# Fitting a nanobody to a bacterial DUF4314 protein

An arginine stands out at this site on a bacterial DUF4314 domain-containing protein, its long, charged side chain rising from a strand between a glycine and a serine. Neighbouring strands and loops supply a mixture of hydrophobic, polar and charged groups.

Target sequence: MSRGQVEYLKRQYPPGTRVQLDSMGDDPRPIPAGTKGTVIAVDDIGQLHVNFDNGRSLGICPEVDSFHKISEQTESQELKMSM

Starting nanobody, 124 residues: QVQLVESGGGLVQAGGSLRLSCAASGFTSNDRPMAWFRRAPGKEREFVAAISAFGTFAYYTDSVKGRFTISRDHAKNTVSLQMNSLRPEDTAVYYCARSRKRAWDDDEEAYAYWGQGTRVTVSA

Here is the predicted structure of the unmutated complex.
Amino acid sequence: MSRGQVEYLKRQYPPGTRVQLDSMGDDPRPIPAGTKGTVIAVDDIGQLHVNFDNGRSLGICPEVDSFHKISEQTESQELKMSM
Amino acid sequence: QVQLVESGGGLVQAGGSLRLSCAASGFTSNDRPMAWFRRAPGKEREFVAAISAFGTFAYYTDSVKGRFTISRDHAKNTVSLQMNSLRPEDTAVYYCARSRKRAWDDDEEAYAYWGQGTRVTVSA
């Protein structure tokens, strides 16, 4: 991953950013698809460090894992539907 | 051939400090995250702290935040755990582990190599 790609990720995923995991690559115990989490940081090699709402915390790699940002409005609407 | 050896465990009174060390040898690279786990008597092994491959990020389980500090020395291929303000519930065998993947993880199944453990006893 280039330095420019890393700087882009840091700008897109500041600490506190909410994300939802779409898929994990090859992992012994992958986080289930759909799990939401909070970004702790993006490091200098482009890994996102995430606290997932299911109690797991780990680094994810944008090159092999799929995820997307979620807005506060979208998240609130999903909570209403799950009640 | 490859080996992780912990040291620095012992008996300490509550409120005291210990520094654990983990020496890695036989590995062809030091580009993997490292972690400390612990196992209290009669309990399953639990995550304590992890440090990223290049030492730029550290993560701690909630019960040790602000008291424990993980660090690594790439030149010496060592990982350390400074444990301050120790409590009786910190009593456990502490294990050093090296990740099988390039990202850190709080799940023990993400770790391929383990030390033998060093015992820490915190008396009331």
């Amino acid at each position: 991953m280039s330095r420019g790609q890393v700087e882009y990720l840091k700008r897109q995923y500041p600490p506190g950013t909410r994300v939802q995991l779409d898929s994990m690559g090859d992992d012994p115990r992958p986080i289930p698809a759909g799990t939401k989490g909070t970004v702790i940081a993006v490091d200098d090699i482009g890994q996102l460090h995430v606290n997932f709402d299911n109690g797991r915390s780990l680094g994810i790699c944008p090159e092999v894992d799929s995820f997307h940002k979620i807005s506060e409005q979208t998240e609130s609407q999903e909570l209403k539907m799950s009640m | 051939q490859v080996q992780l050896v912990e040291s620095g465990g012992g008996l300490v009174q509550a409120g005291g400090s210990l520094r654990l060390s983990c020496a890695a040898s036989g590995f062809t690279s030091n580009d993997r995250p490292m972690a400390w786990f612990r196992r209290a008597p009669g309990k399953e092994r639990e995550f304590v702290a992890a440090i990223s491959a290049f030492g730029t990020f550290a993560y701690y389980t909630d019960s040790v935040k602000g008291r424990f500090t993980i660090s690594r020395d790439h030149a010496k291929n060592t990982v350390s755990l400074q444990m301050n303000s120790l409590r009786p519930e910190d009593t456990a065998v502490y294990y050093c582990a090296r990740s099988r993947k390039r990202a850190w993880d709080d799940d023990e199944e993400a770790y391929a190599y383990w030390g033998q453990g060093t015992r820490v006893t915190v008396s009331a």

That arginine is target R56. Numbering runs sequentially along each chain and follows no antibody scheme. All structures and binding outcomes here are computed, not measured. Each mutant is made from the parent sequence, meaning the best design so far, and compared with it.

## 1. D106L

Binder D106 lies in CDR3, and its contacts are unknown because the starting design has no reliable pose. With leucine in its place, the binder appears in the prediction to underperform the parent sequence. The mutant cannot be placed with confidence either, so there is no structural explanation to offer, and D106 stays.

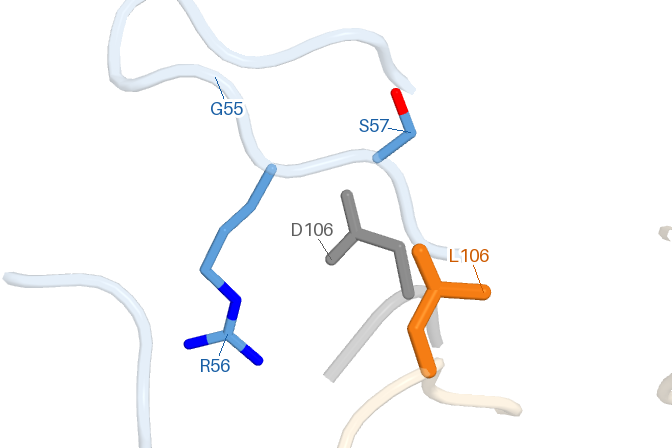
Binder D106L near target G55, R56 and S57, with the old side chain gray, the new one orange and target residues blue. In every panel, a dashed line is a polar contact in that particular model; the discussion ignores those that don't recur across predictions.

## 2. D106N

The same aspartate, still without assignable contacts, now becomes its neutral amide. This mutant is predicted to bind far more tightly than the parent sequence, and D106N is carried forward.

A defined pose emerges. Binder N106 rests against target R56 and S57, hydrogen bonds to the backbone of G55 and S57, and pairs its own backbone with that of S57. The likely advantage is that an amide can both donate and accept hydrogen bonds along a strand, whereas a carboxylate only accepts them.

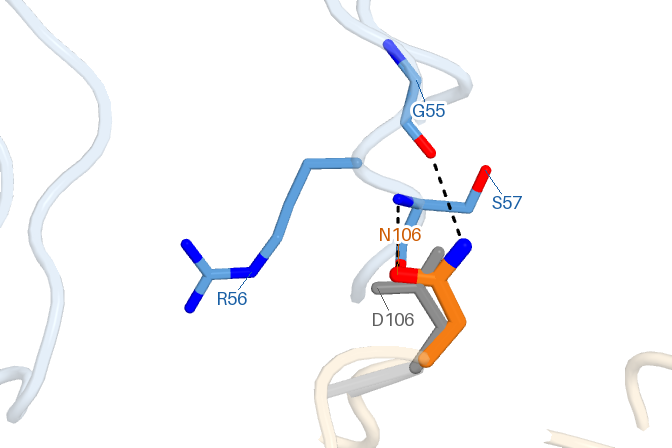
Binder D106N beside target G55, R56 and S57.

## 3. D105T

Next door in CDR3, binder D105 forms a salt bridge with target R56 and lies against L58, close to the like charge of D27. Given threonine here, the binder is expected to bind far worse. The model no longer settles on a pose, which suggests that the salt bridge is worth more than any relief from repulsion by D27.

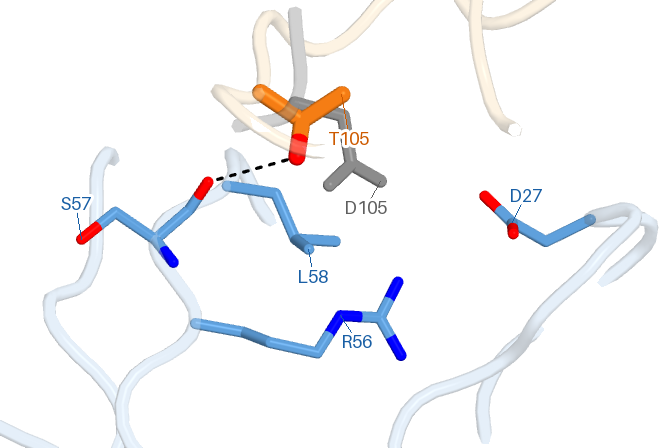
Binder D105T with target D27, R56, S57 and L58.

## 4. N106R

Arginine replaces the binder asparagine that hydrogen bonds to the backbone of target G55 and S57. With N106R in place, the modelled binder falls far behind the parent sequence. Its placement becomes uncertain. Arginine can donate hydrogen bonds, but it is probably too long for this spot, and it brings a positive charge next to target R56.

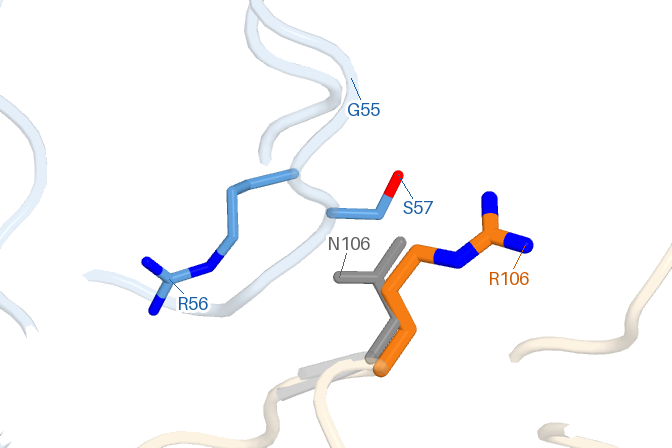
Binder N106R beside target G55, R56 and S57.

## 5. F54T

Over in CDR2, binder F54 leans on I45 in a target loop. The threonine mutant is predicted to bind more tightly, so F54T joins D106N in the parent sequence.

T54 touches the same isoleucine, and the contacts alone do not explain the gain. Perhaps a compact side chain with a methyl group fits there more easily than a whole ring.

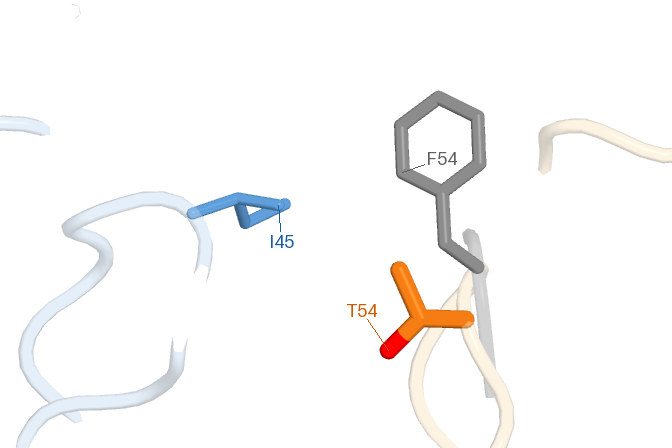
Binder F54T against target I45.

## 6. D107Q

Binder D107, in CDR3, lies against target R29 and R56 and forms salt bridges with both. If it becomes glutamine, the binder is expected to bind far worse. Q107 still touches R56 and hydrogen bonds to it, but the salt bridges and the R29 contact disappear, as does the packing of binder D105 against R56. A longer, neutral side chain seems a poor partner for this arginine pair.

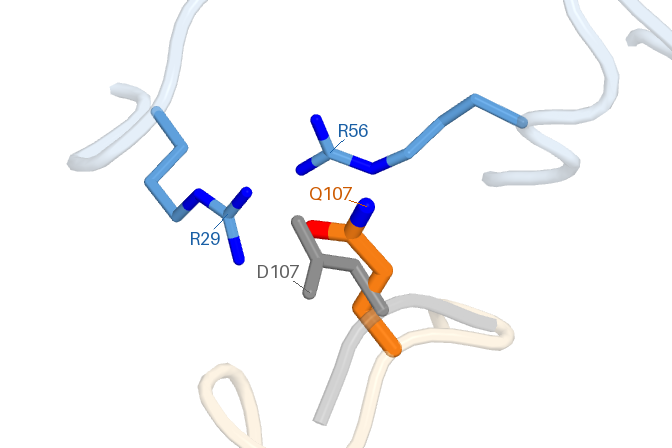
Binder D107Q with target R29 and R56.

## 7. Y59F

This mutation removes the hydroxyl from binder Y59, a CDR2 residue that contacts target I40, N51 and S57 and hydrogen bonds to the latter two. With phenylalanine in place, predicted binding drops far below that of the parent sequence.

The ring now meets target H49 instead of its former partners, and binder D105 loses its packing against target R56. The hydroxyl probably fixes the ring's position, with consequences that reach CDR3.

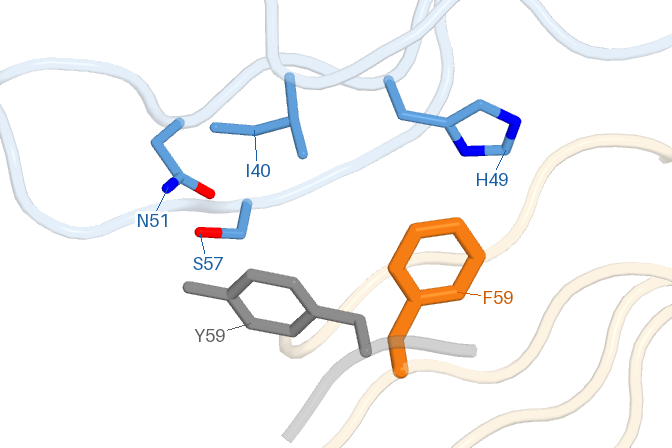
Binder Y59F among target I40, H49, N51 and S57.

## 8. R100A

Binder R100, in CDR3, only grazes target P28. The alanine mutant is computed to bind about as tightly as the parent sequence. A100 makes no lasting contact, and binder D107 stops packing against target R29, apparently at little cost. The long side chain seems dispensable in this background, but with no gain from removing it, the parent sequence keeps R100.

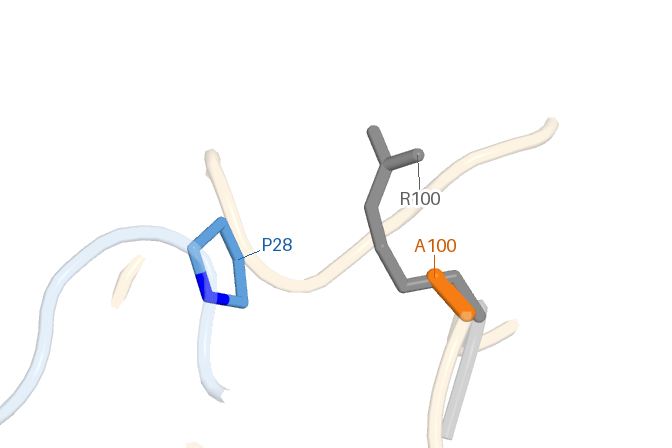
Binder R100A near target P28.

## 9. N106D

Here binder N106, which holds the backbone of target G55 and S57, returns to aspartate with T54 now present. Given this mutation, the binder is expected to bind far worse. The pose is again unreliable. Since the two side chains have almost the same shape, the missing hydrogen bond donor or the added charge is the likely cause.

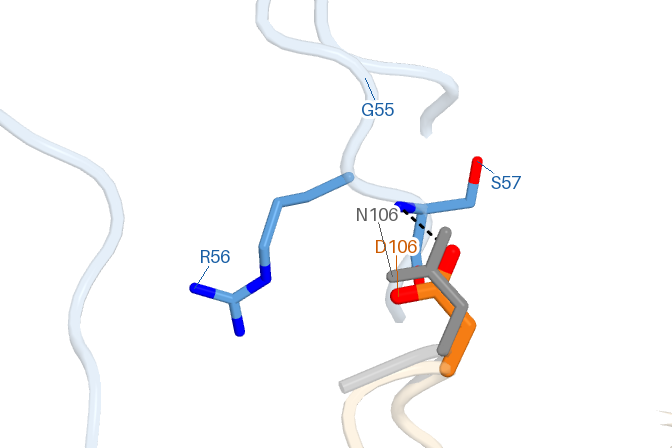
Binder N106D beside target G55, R56 and S57.

## 10. D107E

Glutamate keeps the charge with which binder D107 bridges target R29 and R56, and adds a methylene. With D107E in place, the binder is predicted to underperform the parent sequence by a wide margin.

Both salt bridges survive, but E107 no longer packs against R29, nor binder D105 against R56. Glutamine has the same length and loses the same packing, which suggests that reach matters here even when the charge is preserved.

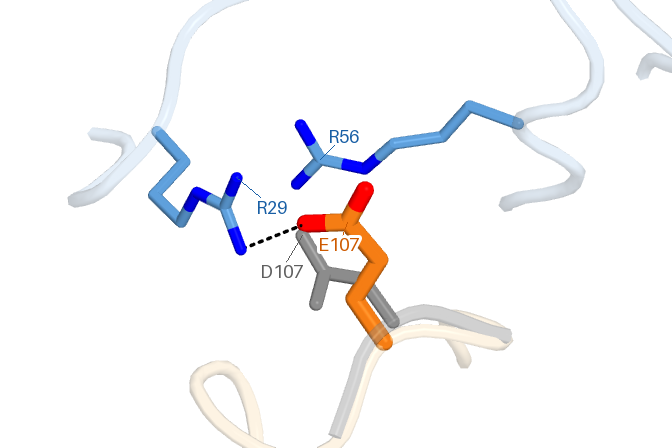
Binder D107E with target R29 and R56.

## 11. N106F

An aromatic ring replaces the amide that links binder N106 to the backbone of target G55 and S57. This mutant is modelled as binding less tightly than the parent sequence. The nanobody adopts a different pose, in which F106 has no consistent target partner. Presumably a bulky group that cannot make those hydrogen bonds does not support the earlier arrangement.

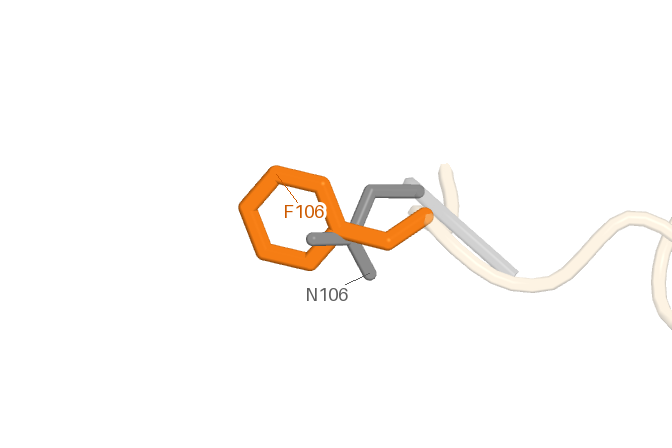
Binder N106F, with the old binder laid onto the new pose and no target residue close enough to draw.

## 12. F57Y

Binder F57, in CDR2, sits against target I40 and H49. If its ring gains a hydroxyl, the binder is expected to bind far worse. No dependable pose remains to inspect, but the added oxygen may crowd the contact or become buried without a hydrogen bond partner.

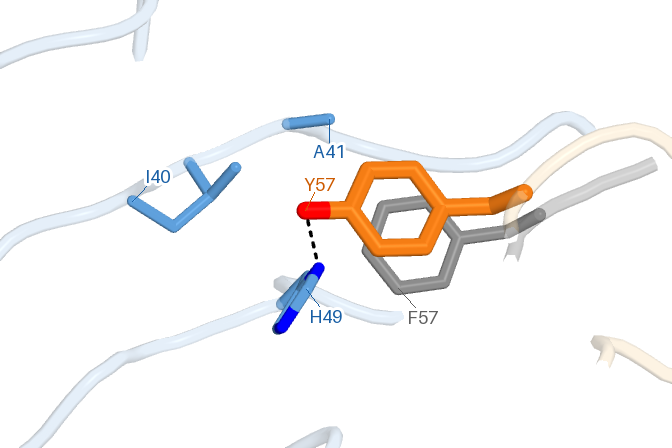
Binder F57Y with target I40, A41 and H49.

## 13. D105I

Binder D105 now packs against both target R56 and L58, while keeping its salt bridge to R56. With isoleucine there, the computed binding is far weaker than that of the parent sequence. As with threonine, the complex cannot be modelled confidently. A hydrophobic group might suit L58, but both replacements lack the charge and branch close to the backbone, and either feature could unsettle the loop.

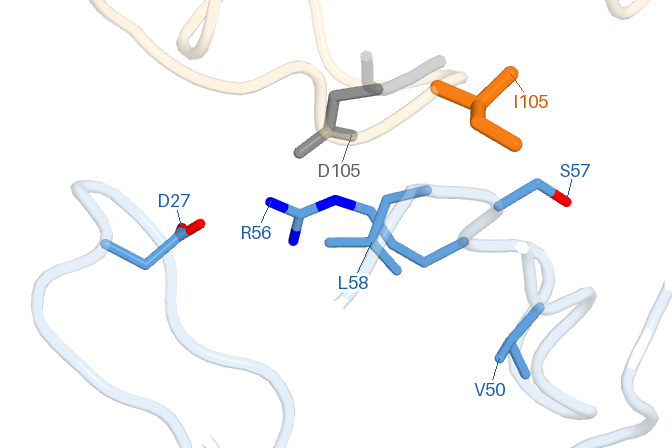
Binder D105I laid onto the earlier design's pose, with target D27, V50, R56, S57 and L58.

## 14. F57N

The binder ring that covers target I40 and H49 gives way to a small amide. This mutant is predicted to bind far less tightly than the parent sequence. Its position on the target is unresolved. Taken with the tyrosine result, this suggests that the patch favors a substantial nonpolar surface without a polar tip.

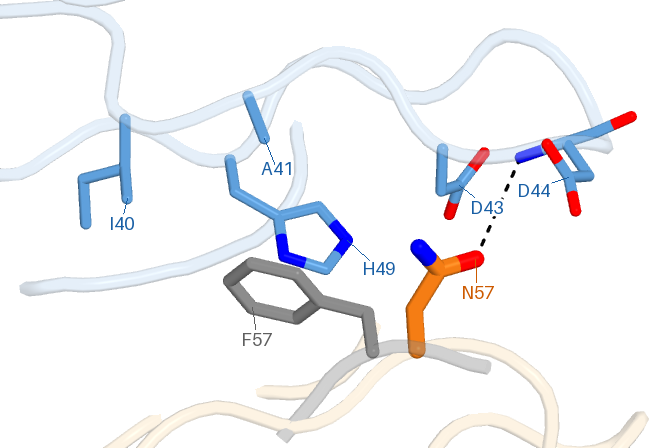
Binder F57N with target I40, A41, D43, D44 and H49.

## 15. N106S

Serine is a shorter polar substitute for binder N106, whose contacts span target G55, R56 and S57. Given N106S, the binder is expected to bind far worse.

S106 keeps the packing and hydrogen bonds with S57 but loses G55 and R56. Binder D105 also stops packing against target R56, and binder D107 against target R29. Of the residues tried here, only asparagine seems to have both the reach and the hydrogen bonding pattern to seat this stretch of CDR3.

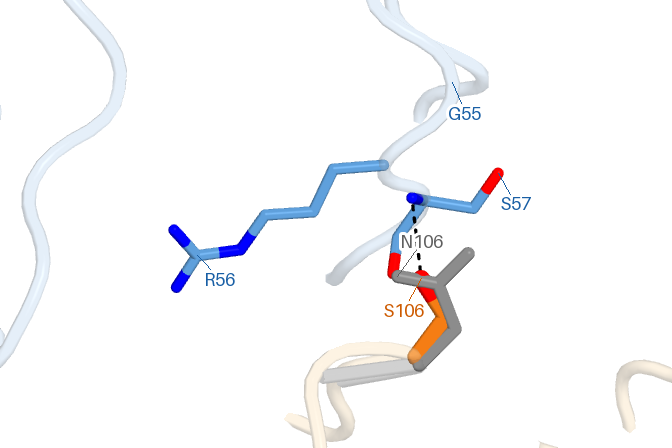
Binder N106S beside target G55, R56 and S57.

## 16. S52T

Binder S52, in CDR2, makes no persistent contact with the target. With threonine in place, the binder is predicted to outbind the parent sequence, and S52T is carried forward.

T52 just brushes target D43 and H49. Such light contacts hardly explain the gain, though the extra methyl may fill a small gap or steady the loop.

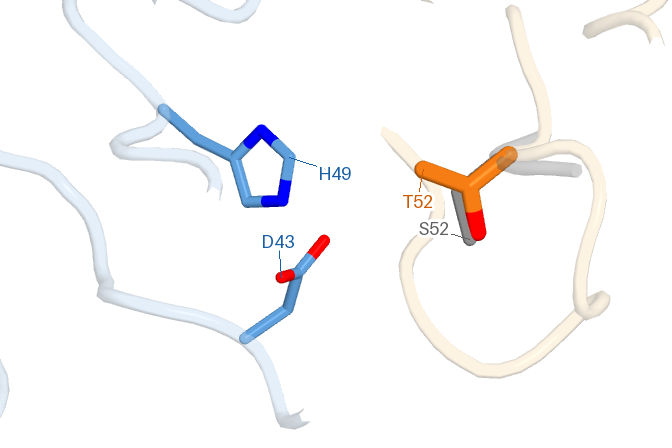
Binder S52T near target D43 and H49.

## 17. A103H

Binder A103, in CDR3, nestles against target G59. The histidine mutant is computed to bind far less tightly than the parent sequence. H103 keeps that contact and adds a hydrogen bond to the G59 backbone, while binder R100 loses the packing it now has against target P28. Accommodating the ring probably strains the loop by more than the new bond repays.

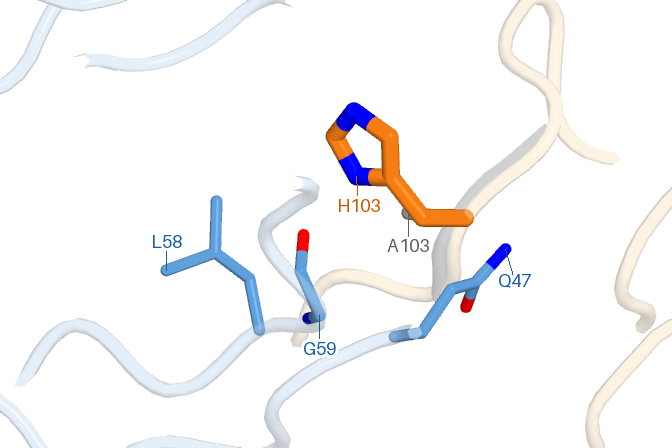
Binder A103H with target Q47, L58 and G59.

## 18. K101Y

Binder K101, also in CDR3, forms a salt bridge with target D27 while sitting near the positive charge of R56. If it becomes tyrosine, the binder is expected to bind far worse. The salt bridge goes, and Y101 lies against target P28 as binder R100 loses that contact. The ring appears to take over a neighbour's packing at the price of a useful charge pair.

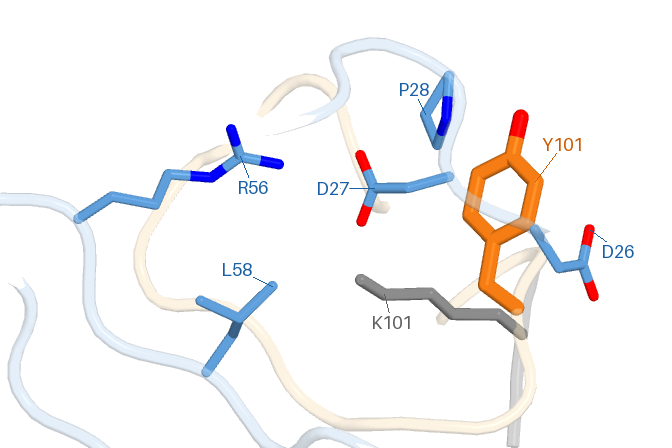
Binder K101Y with target D26, D27, P28, R56 and L58.

## The best design and what the target wants

The best design carries S52T, F54T and D106N. It is predicted to bind far better than the start, with a confidently modelled interface.

Final sequence: QVQLVESGGGLVQAGGSLRLSCAASGFTSNDRPMAWFRRAPGKEREFVAAITATGTFAYYTDSVKGRFTISRDHAKNTVSLQMNSLRPEDTAVYYCARSRKRAWDNDEEAYAYWGQGTRVTVSA

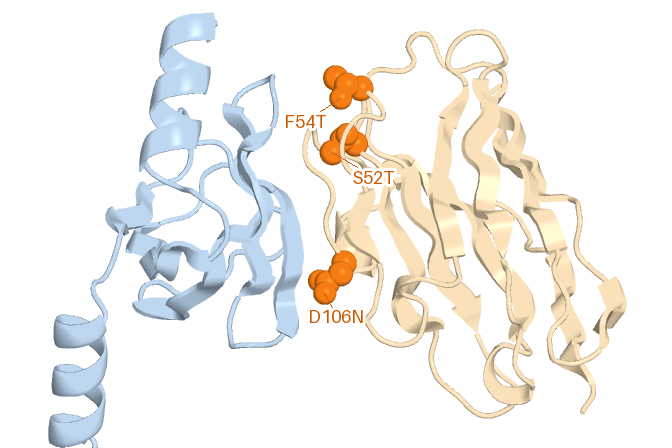
The whole final complex, with the target pale blue, the binder pale orange and the side chains that differ from the start as orange spheres.

The predictions favor a CDR3 that runs along the target strand from G55 to G59, with binder W104 and N106 pairing backbone to backbone with target G59 and S57. Position 106 wants asparagine. Binder W104 also packs against and hydrogen bonds to target H49, while binder R102 and E109 reach target Q47 and R29 respectively, though no mutant tests these three positions.

Around that strand, the models prefer closely fitted charges: aspartate at binder 105 for target R56, aspartate at 107 for target R29 and R56, and lysine at 101 for target D27. Binder 103 does better small, while 100 tolerates alanine in the background tested.

In CDR2, the predictions favor phenylalanine at 57 against target I40 and H49, tyrosine at 59 for hydrogen bonds to target N51 and S57, and threonines at 52 and 54.

They argue against removing the paired charges, adding bulk at binder 103 or 106, lengthening the acid at 107, or interchanging phenylalanine and tyrosine at 57 or 59. On this surface, a single hydroxyl or methylene can carry a large predicted cost.